Changes to an antibody Fv against an oxidoreductase-like domain

The target was an oxidoreductase-like domain-containing protein from Oceanospirillales, possibly just one domain of it.

Target sequence (residues written without a prefix): MQQLISDIRRAMPLDEPYALLCQKQCVGCPKKLMEYLESELTGWESALQAGEQPSLGDINQLAKTSRKIYRVLQKNGLTPIPDKTSEG

Starting Fv (heavy chain H:, light chain L:, each numbered sequentially): VH: EVQLLESGGGLVQPGGSLRLSCAASGFTISDFVLAWVRQAPGKGLEWVSRISASDPTTHYADSVKGRFTISRDNSKNTLYLQMNSLRAEDTAVYYCAGHDVGDDDDDDDDDGDYLDHWGQGTLVTVSS VL: DIQMTQSPSSLSASVGDRVTITCRASQSVLLSLAWYQQKPGKAPKLLIYKASNLQTGVPSRFSGSGSGTEFSLTISGLQPDDFATYYCQQYLSFSLTFGQGTKVEIK

Predicted starting complex, target first:
């Protein structure tokens, strides 16, 4: 779960200001999906800190939901731009 | 029971056009995410294009964008790839492949683009 | 597009060996990774989906692991039928990019 949350935060533009995310007419409500995803990640981070154990079903569901959200972002041209410098 | 069969490959000159067909049997193509994947002689697999199952949303590799068009005809149960402005680097075996998003017994992945069904491939040669 | 890089490009092994193939993504693909086997003159065959799920009919000597940007395919107890080329493919995005392939040859 911790590794998946870290992977999702790297893959999604969760830290970008909303004005940058929706400069054009958007399809599928990217803002609401990003807010939902941030709430889910924050909820799991708190649960893990409190010692809760995620099931395999919890991990699979978060991964599936995140992939669906990523594809909505891709339809709207909102997927993250990779860093142009080497990753060293 | 699910079968995909490509046809329409052949020899074509640079700048020419060709249309590939992928005839499906044993299933309804509107239930599948479908893709074209090519392989140049002695080279690896390269994704070319995909089309969604129920929503006809299409996507293309940058190398073919603007030149190739994926489409399907549900009445003929057939997937197509229209290839225009062909180049020597388009020489490859072209595979039709897909995944059943409407009939997976143990997988509820609505946008599953892993390809568990493949055709035999059809050879396209672009040469002067 | 998300670039997929496999290593090694080729390896030589004997029947009974344990081999591991690595796939790296240019950005996280979460768990959306598949592995394929291809023999000369044949279409690819799906082995693994969702990084670690074995496709129906695939022998249990095949296993997948990893998430995010680093993934592995392991063959435990290599059999004569396993000498082939192996590809990873990401499907997080609509661009279904493949790795360049790893050829497994008989030693």
């Amino acid at each position: 779960m911790q590794q998946l949350i870290s992977d999702i935060r790297r893959a999604m533009p969760l830290d970008e200001p909303y004005a940058l995310l929706c400069q054009k007419q958007c399809v599928g409500c990217p803002k609401k999906l990003m807010e939902y995803l941030e709430s889910e990640l924050t909820g799991w981070e708190s649960a893990l800190q409190a010692g809760e154990q995620p099931s395999l079903g919890d991990i699979n569901q978060l991964a599936k939901t995140s992939r669906k959200i990523y594809r909505v972002l891709q339809k709207n041209g909102l997927t993250p731009i990779p860093d142009k410098t080497s990753e060293g | 029971e699910v079968q995909l069969l490509e046809s329409g490959g052949g020899l074509v000159q640079p700048g020419g056009s060709l249309r590939l067909s992928c005839a499906a049997s044993g299933f309804t193509i509107s239930d599948f995410v479908l893709a074209w994947v090519r392989q140049a002689p002695g080279k690896g697999l390269e994704w070319v294009s995909r089309i969604s199952a129920s929503d006809p949303t299409t996507h293309y590799a940058d190398s073919v964008k603007g030149r190739f068009t994926i489409s399907r005809d549900n009445s003929k149960n057939t997937l197509y790839l229209q290839m225009n402005s062909l180049r020597a680097e388009d020489t490859a075996v072209y595979y039709c492949a897909g995944h059943d998003v409407g009939d997976d017994d143990d997988d509820d992945d609505d946008d599953g683009d892993y390809l568990d069904h493949w055709g035999q491939g059809t050879l396209v040669t672009v040469s002067s | 597009d998300i670039q997929m890089t496999q290593s090694p490009s080729s390896l030589s092994a004997s029947v009974g060996d344990r081999v591991t193939i690595t796939c790296r993504a240019s950005q996280s693909v979460l768990l959306s990774l598949a592995w394929y086997q291809q023999k000369p003159g044949k279409a690819p065959k799906l082995l693994i989906y969702k990084a670690s799920n074995l496709q129906t009919g695939v022998p249990s000597r095949f296993s997948g692991s990893g998430s995010g940007t680093e993934f592995s395919l392991t063959i435990s107890g290599l059999q004569p039928d396993d000498f082939a080329t192996y590809y990873c493919q990401q499907y997080l995005s609509f661009s279904l990019t493949f790795g360049q392939g790893t050829k497994v040859e008989i030693k």

All binding outcomes here were computed from predicted structures, and nothing was measured.

The first variant combined H:D111->S with L:Y91->W, and predicted affinity was essentially unchanged. In CDR-H3, the aspartate had only grazed R67 and K68, whereas serine made a backbone hydrogen bond to R67. In CDR-L3, tryptophan reproduced tyrosine's packing against R67 and its backbone hydrogen bond to R71. The starting design remained the parent.

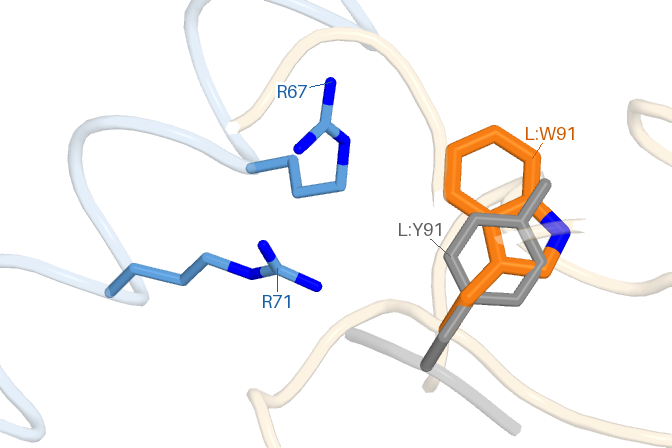
L:Y91->W beside R67 and R71, with the old side chain gray, the new one orange and target residues blue. Here and below, any dashes link polar atoms that lie close in one sampled model; some don't hold up in repeat predictions, and the text doesn't count them.

With H:D111->T alone, computed binding went down. The variant could not be placed reliably on the target. Although the aspartate's contacts were marginal, its negative charge may have helped beside the basic R67 and K68.

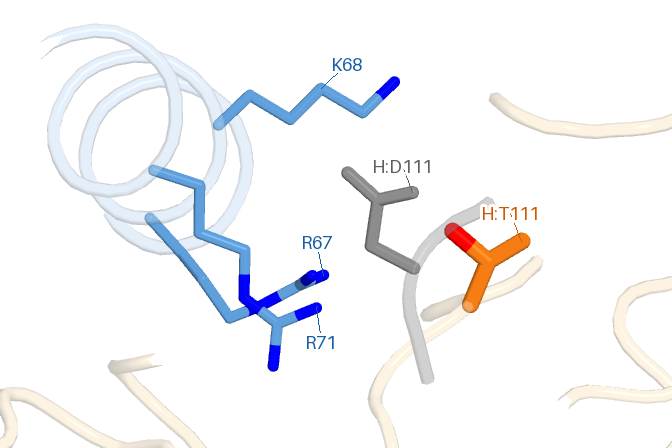
H:D111->T laid onto the parent's pose, near R67, K68 and R71.

Pairing H:D107->G with L:L30->I increased predicted affinity. Neither residue at H:107 made a lasting contact. In CDR-L1, leucine had rested against D7, I8 and S66, while isoleucine met the nonpolar I8 and A11. Nearby, L:S28 gained contact with A11 and a hydrogen bond to the D7 backbone. The loop may have fitted better, though neither change was tested alone. This variant became the parent.

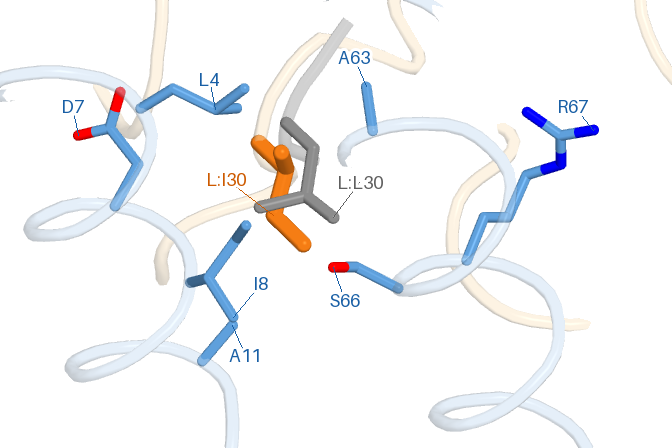
L:L30->I among L4, D7, I8, A11, A63, S66 and R67.

L:F94->S sent computed binding sharply down. Phenylalanine had lain against R71, Q74 and K75, with a backbone hydrogen bond to Q74, and the serine variant had no dependable binding mode. A small polar side chain probably could not cover the aliphatic stems of those residues.

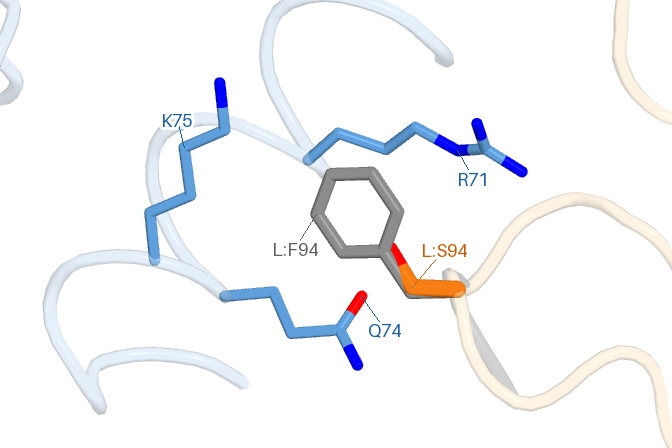
L:F94->S laid onto the parent's pose, near R71, Q74 and K75.

A variant carrying L:S28->F, L:I30->V and L:Y91->F was predicted to bind more weakly. The antibody shifted, taking L:F28 to target L33 and Y36, and L:V30 to target L33, K68 and I69, away from the patch around A11. L:F91 had no consistent partner, and the hydrogen bonds from L:Q27 to Y70 and L:S67 to D7 disappeared. The new packing apparently did not repay those losses.

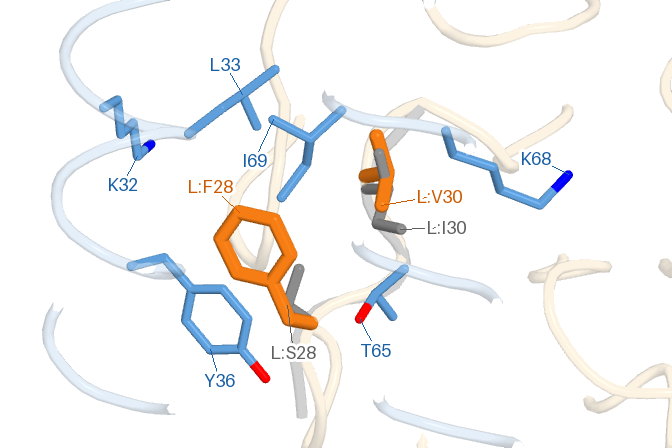
L:I30->V and L:S28->F near target L33, Y36, K68 and I69, with the parent laid onto the new pose.

Predicted affinity decreased greatly with L:S93->V. Serine had made a backbone hydrogen bond to R71, and the variant's placement was uncertain. Valine has the same backbone groups, but its branched side chain may have disturbed the loop shape that presented them.

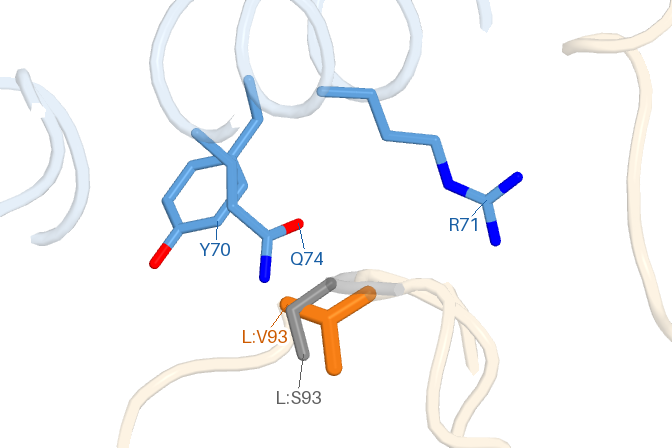
L:S93->V beside Y70, R71 and Q74.

L:I30->F together with L:Y91->F lowered computed binding. The ring at L:30 reached beyond I8 and A11 to target L4, D7, M12 and S66, while L:F91 kept tyrosine's contacts. However, L:S28 traded its D7 hydrogen bond and A11 contact for packing against D7, and L:L31 lost target L4. The larger residue may have gained surface at its neighbours' expense.

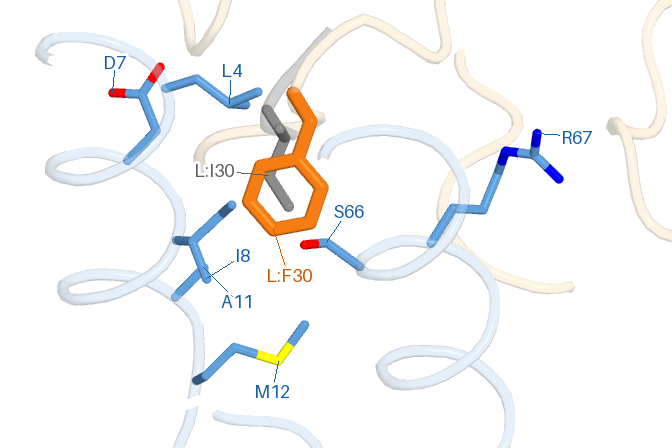
L:I30->F among L4, D7, I8, A11, M12, S66 and R67.

The L:F94->L variant was predicted to bind more tightly. Leucine preserved the packing against R71, Q74 and K75 and the backbone hydrogen bond to Q74, and L:I30 picked up a contact with D7. Taken with the serine result, this suggested that the site needed nonpolar bulk but no aromatic ring. The change was carried into the parent.

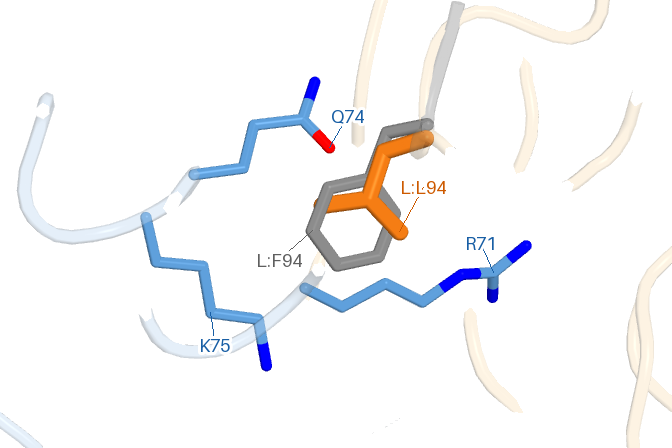
L:F94->L beside R71, Q74 and K75.

Combining H:D109->P, L:Y91->F and L:S93->L caused a large decrease in predicted affinity, and no trustworthy complex emerged. H:D109 had lacked a steady partner, but L:Y91 had touched R67, L:S93 had touched Y70, and both had made backbone hydrogen bonds to R71. Crowding at L:93 would fit the valine result, although proline could also have distorted CDR-H3.

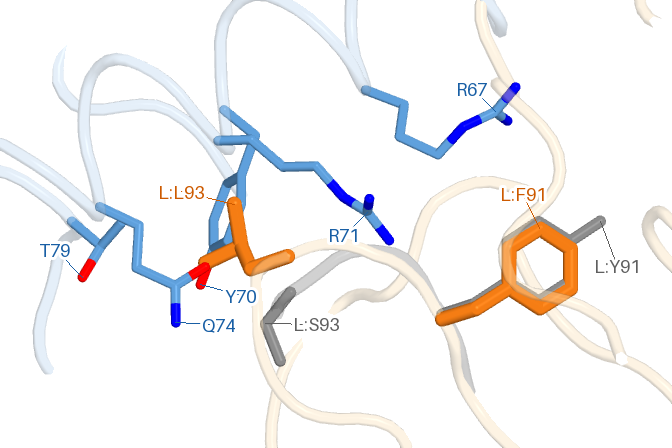
L:S93->L and L:Y91->F laid onto the parent's pose, near R67, Y70, R71 and Q74.

H:D109->Q left computed binding about level. Glutamine just brushed K64, where aspartate had made no regular contact, so this charge seemed to matter little in this background. The parent was retained.

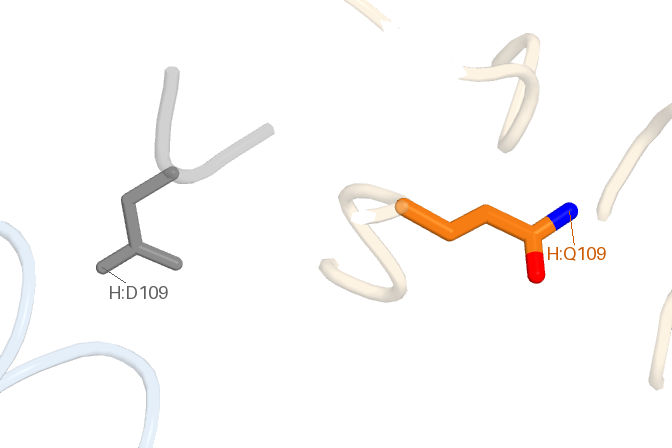
H:D109->Q with the parent laid onto the new pose and no target residue close enough to draw.

With H:G112->E, the antibody was predicted to bind much more weakly. Glycine had sat at the edge of contact with R67, and the variant found no convincing placement. An acid beside arginine might look attractive, but the loop probably lacked room for it or needed a conformation that favored a small residue.

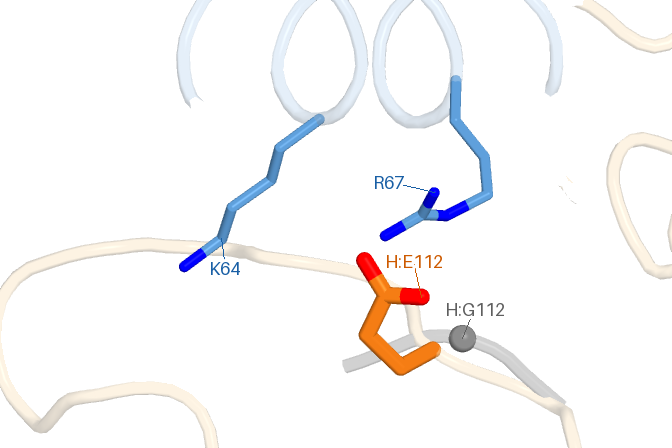
H:G112->E laid onto the parent's pose, near K64 and R67.

H:D111->T, repeated on the current parent, decreased predicted affinity. By now the aspartate lay against K64 and formed a salt bridge with R67. Threonine only skimmed R67, and L:I30 lost its D7 contact. Removing the charge pair was a likely cause.

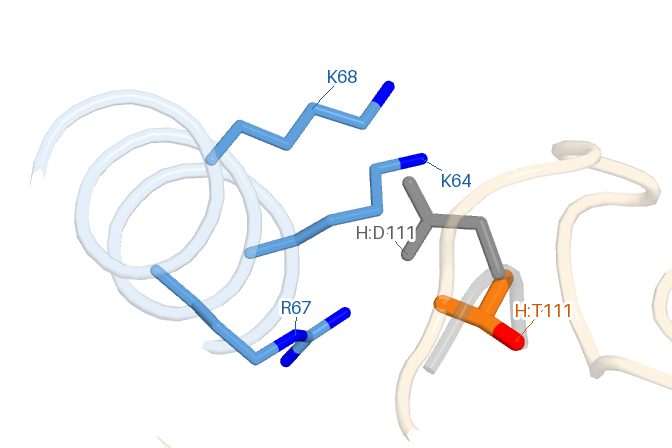
H:D111->T beside K64, R67 and K68.

Computed binding fell steeply after H:D113->W. The aspartate's salt bridge with R71 gave way to a glancing contact, while L:S93 lost its backbone hydrogen bond to R71 and L:I30 lost D7. The acid may have both balanced the arginine's charge and positioned it for CDR-L3.

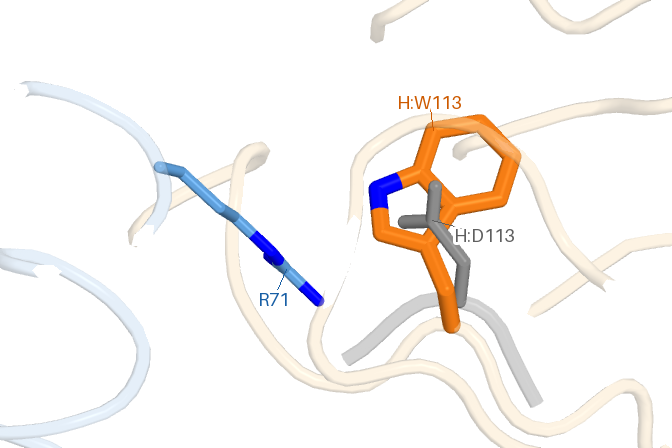
H:D113->W beside R71.

The combination of L:L31->W, L:S32->Q and L:L92->I was predicted to bind far more weakly. In the parent, L:L31 had touched target L4, L:S32 had hydrogen-bonded to R67, and L:L92 had leaned on R67 and Y70 with a backbone hydrogen bond to R71. The variant's geometry was unresolved. Extra bulk or altered branching could have spoiled the fit, but no single change could be blamed.

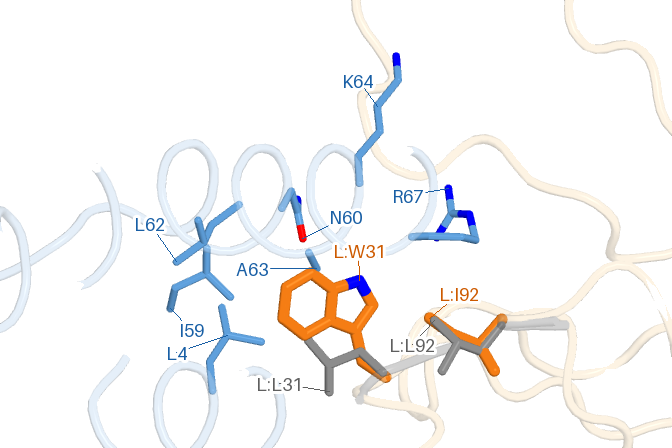
L:L92->I and L:L31->W laid onto the parent's pose, near target L4, I59, A63 and R67.

H:P56->G, H:G112->E and H:L115->F together cut predicted affinity severely, leaving no reliable arrangement of the complex. Of the original residues, only H:G112 had even a faint steady contact, with R67. Its glutamate had been very damaging alone and could have sufficed here, so little was learned about the other two changes.

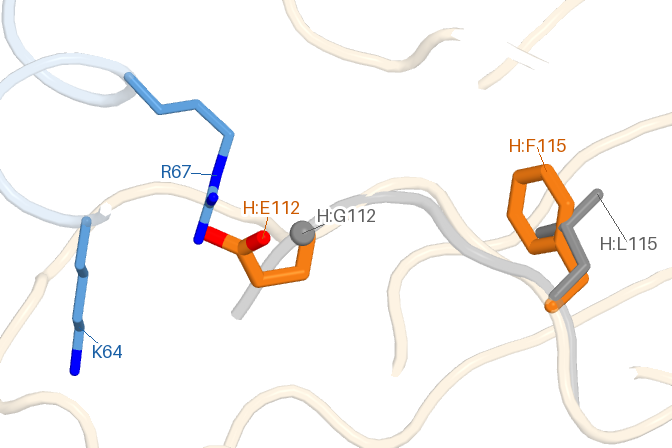
H:G112->E and H:L115->F laid onto the parent's pose, near K64 and R67.

With H:D111->T, H:G112->A and L:Y91->F, computed binding went up. Threonine gave up aspartate's K64 contact and R67 salt bridge, but nestled against R67, K68 and R71, making backbone hydrogen bonds to both arginines and a further hydrogen bond to R67. Alanine, like glycine, hardly met R67, and L:F91 kept tyrosine's contacts. Elsewhere, H:T57 gained a hydrogen bond to K75, and H:D106 a backbone one to K64. Since threonine alone had twice lowered predicted affinity, its effect seemed to depend on its companions, perhaps because alanine reshaped the loop. All three changes were kept.

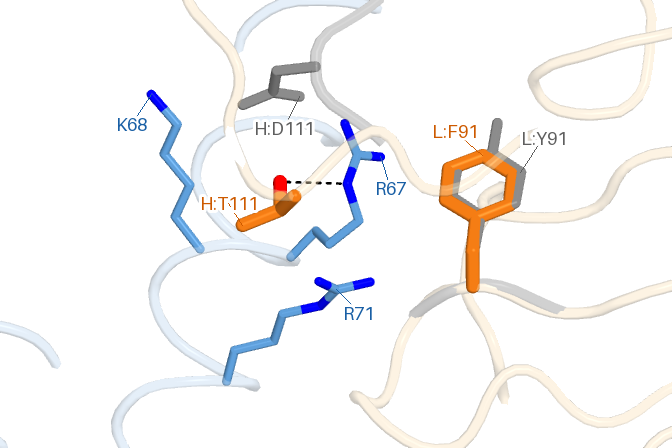
H:D111->T and L:Y91->F near R67, K68 and R71, with the parent laid onto the new pose.

L:L92->D plus L:S93->D decreased predicted affinity heavily, and the variant could not be positioned with confidence. Both original residues had made backbone hydrogen bonds to R71, and leucine had covered R67 and Y70. Complementary charge apparently could not replace that packing and loop geometry.

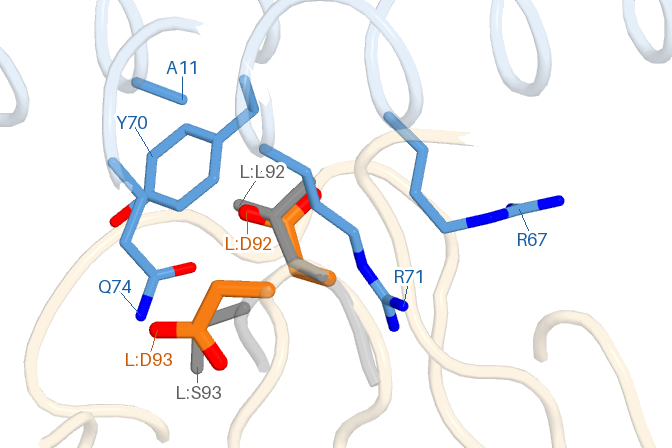
L:L92->D and L:S93->D laid onto the parent's pose, near A11, R67, Y70, R71 and Q74.

The best design overall carried H:D107->G, H:D111->T, H:G112->A, L:L30->I, L:Y91->F and L:F94->L. It was predicted to bind far more tightly than the start, with moderate confidence in its modelled interface.

Final sequence: VH: EVQLLESGGGLVQPGGSLRLSCAASGFTISDFVLAWVRQAPGKGLEWVSRISASDPTTHYADSVKGRFTISRDNSKNTLYLQMNSLRAEDTAVYYCAGHDVGDDDDGDDDTADYLDHWGQGTLVTVSS VL: DIQMTQSPSSLSASVGDRVTITCRASQSVILSLAWYQQKPGKAPKLLIYKASNLQTGVPSRFSGSGSGTEFSLTISGLQPDDFATYYCQQFLSLSLTFGQGTKVEIK

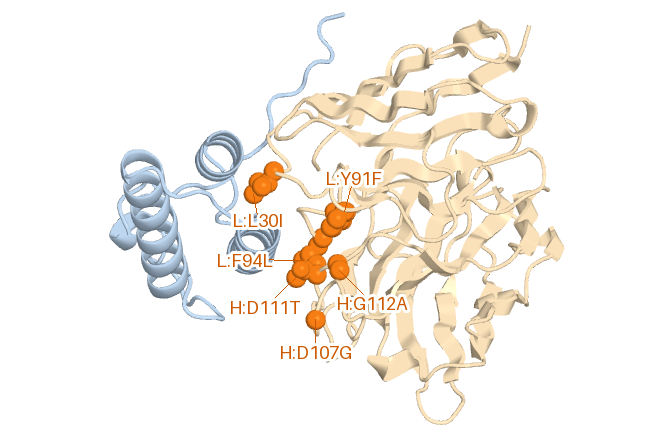
The final complex, with the target pale blue, the binder pale orange and side chains that differ from the start as orange spheres.

The predictions favored a binder built around the target's basic helical face, especially R67 and R71. That meant an acid at H:113 to pair with R71, and backbone hydrogen bonds from L:91 through L:93 to the same arginine. The preferred side chains were an aromatic at L:91, leucine at L:92 against R67 and Y70, serine at L:93, and leucine at L:94 across R71, Q74 and K75. At the neighbouring I8 and A11 patch, the favored arrangement had isoleucine at L:30, with serine at L:28 hydrogen-bonding to D7. In CDR-H3, H:112 did best when small, and threonine at H:111 was favored over aspartate only alongside H:A112 and L:F91.

The predictions disfavored serine at L:94, glutamate at H:112, tryptophan at H:113, and variants that enlarged L:93 or put bulky aromatics into CDR-L1. Despite the target's positive charges, every variant that added an acid near them was predicted to bind much more weakly.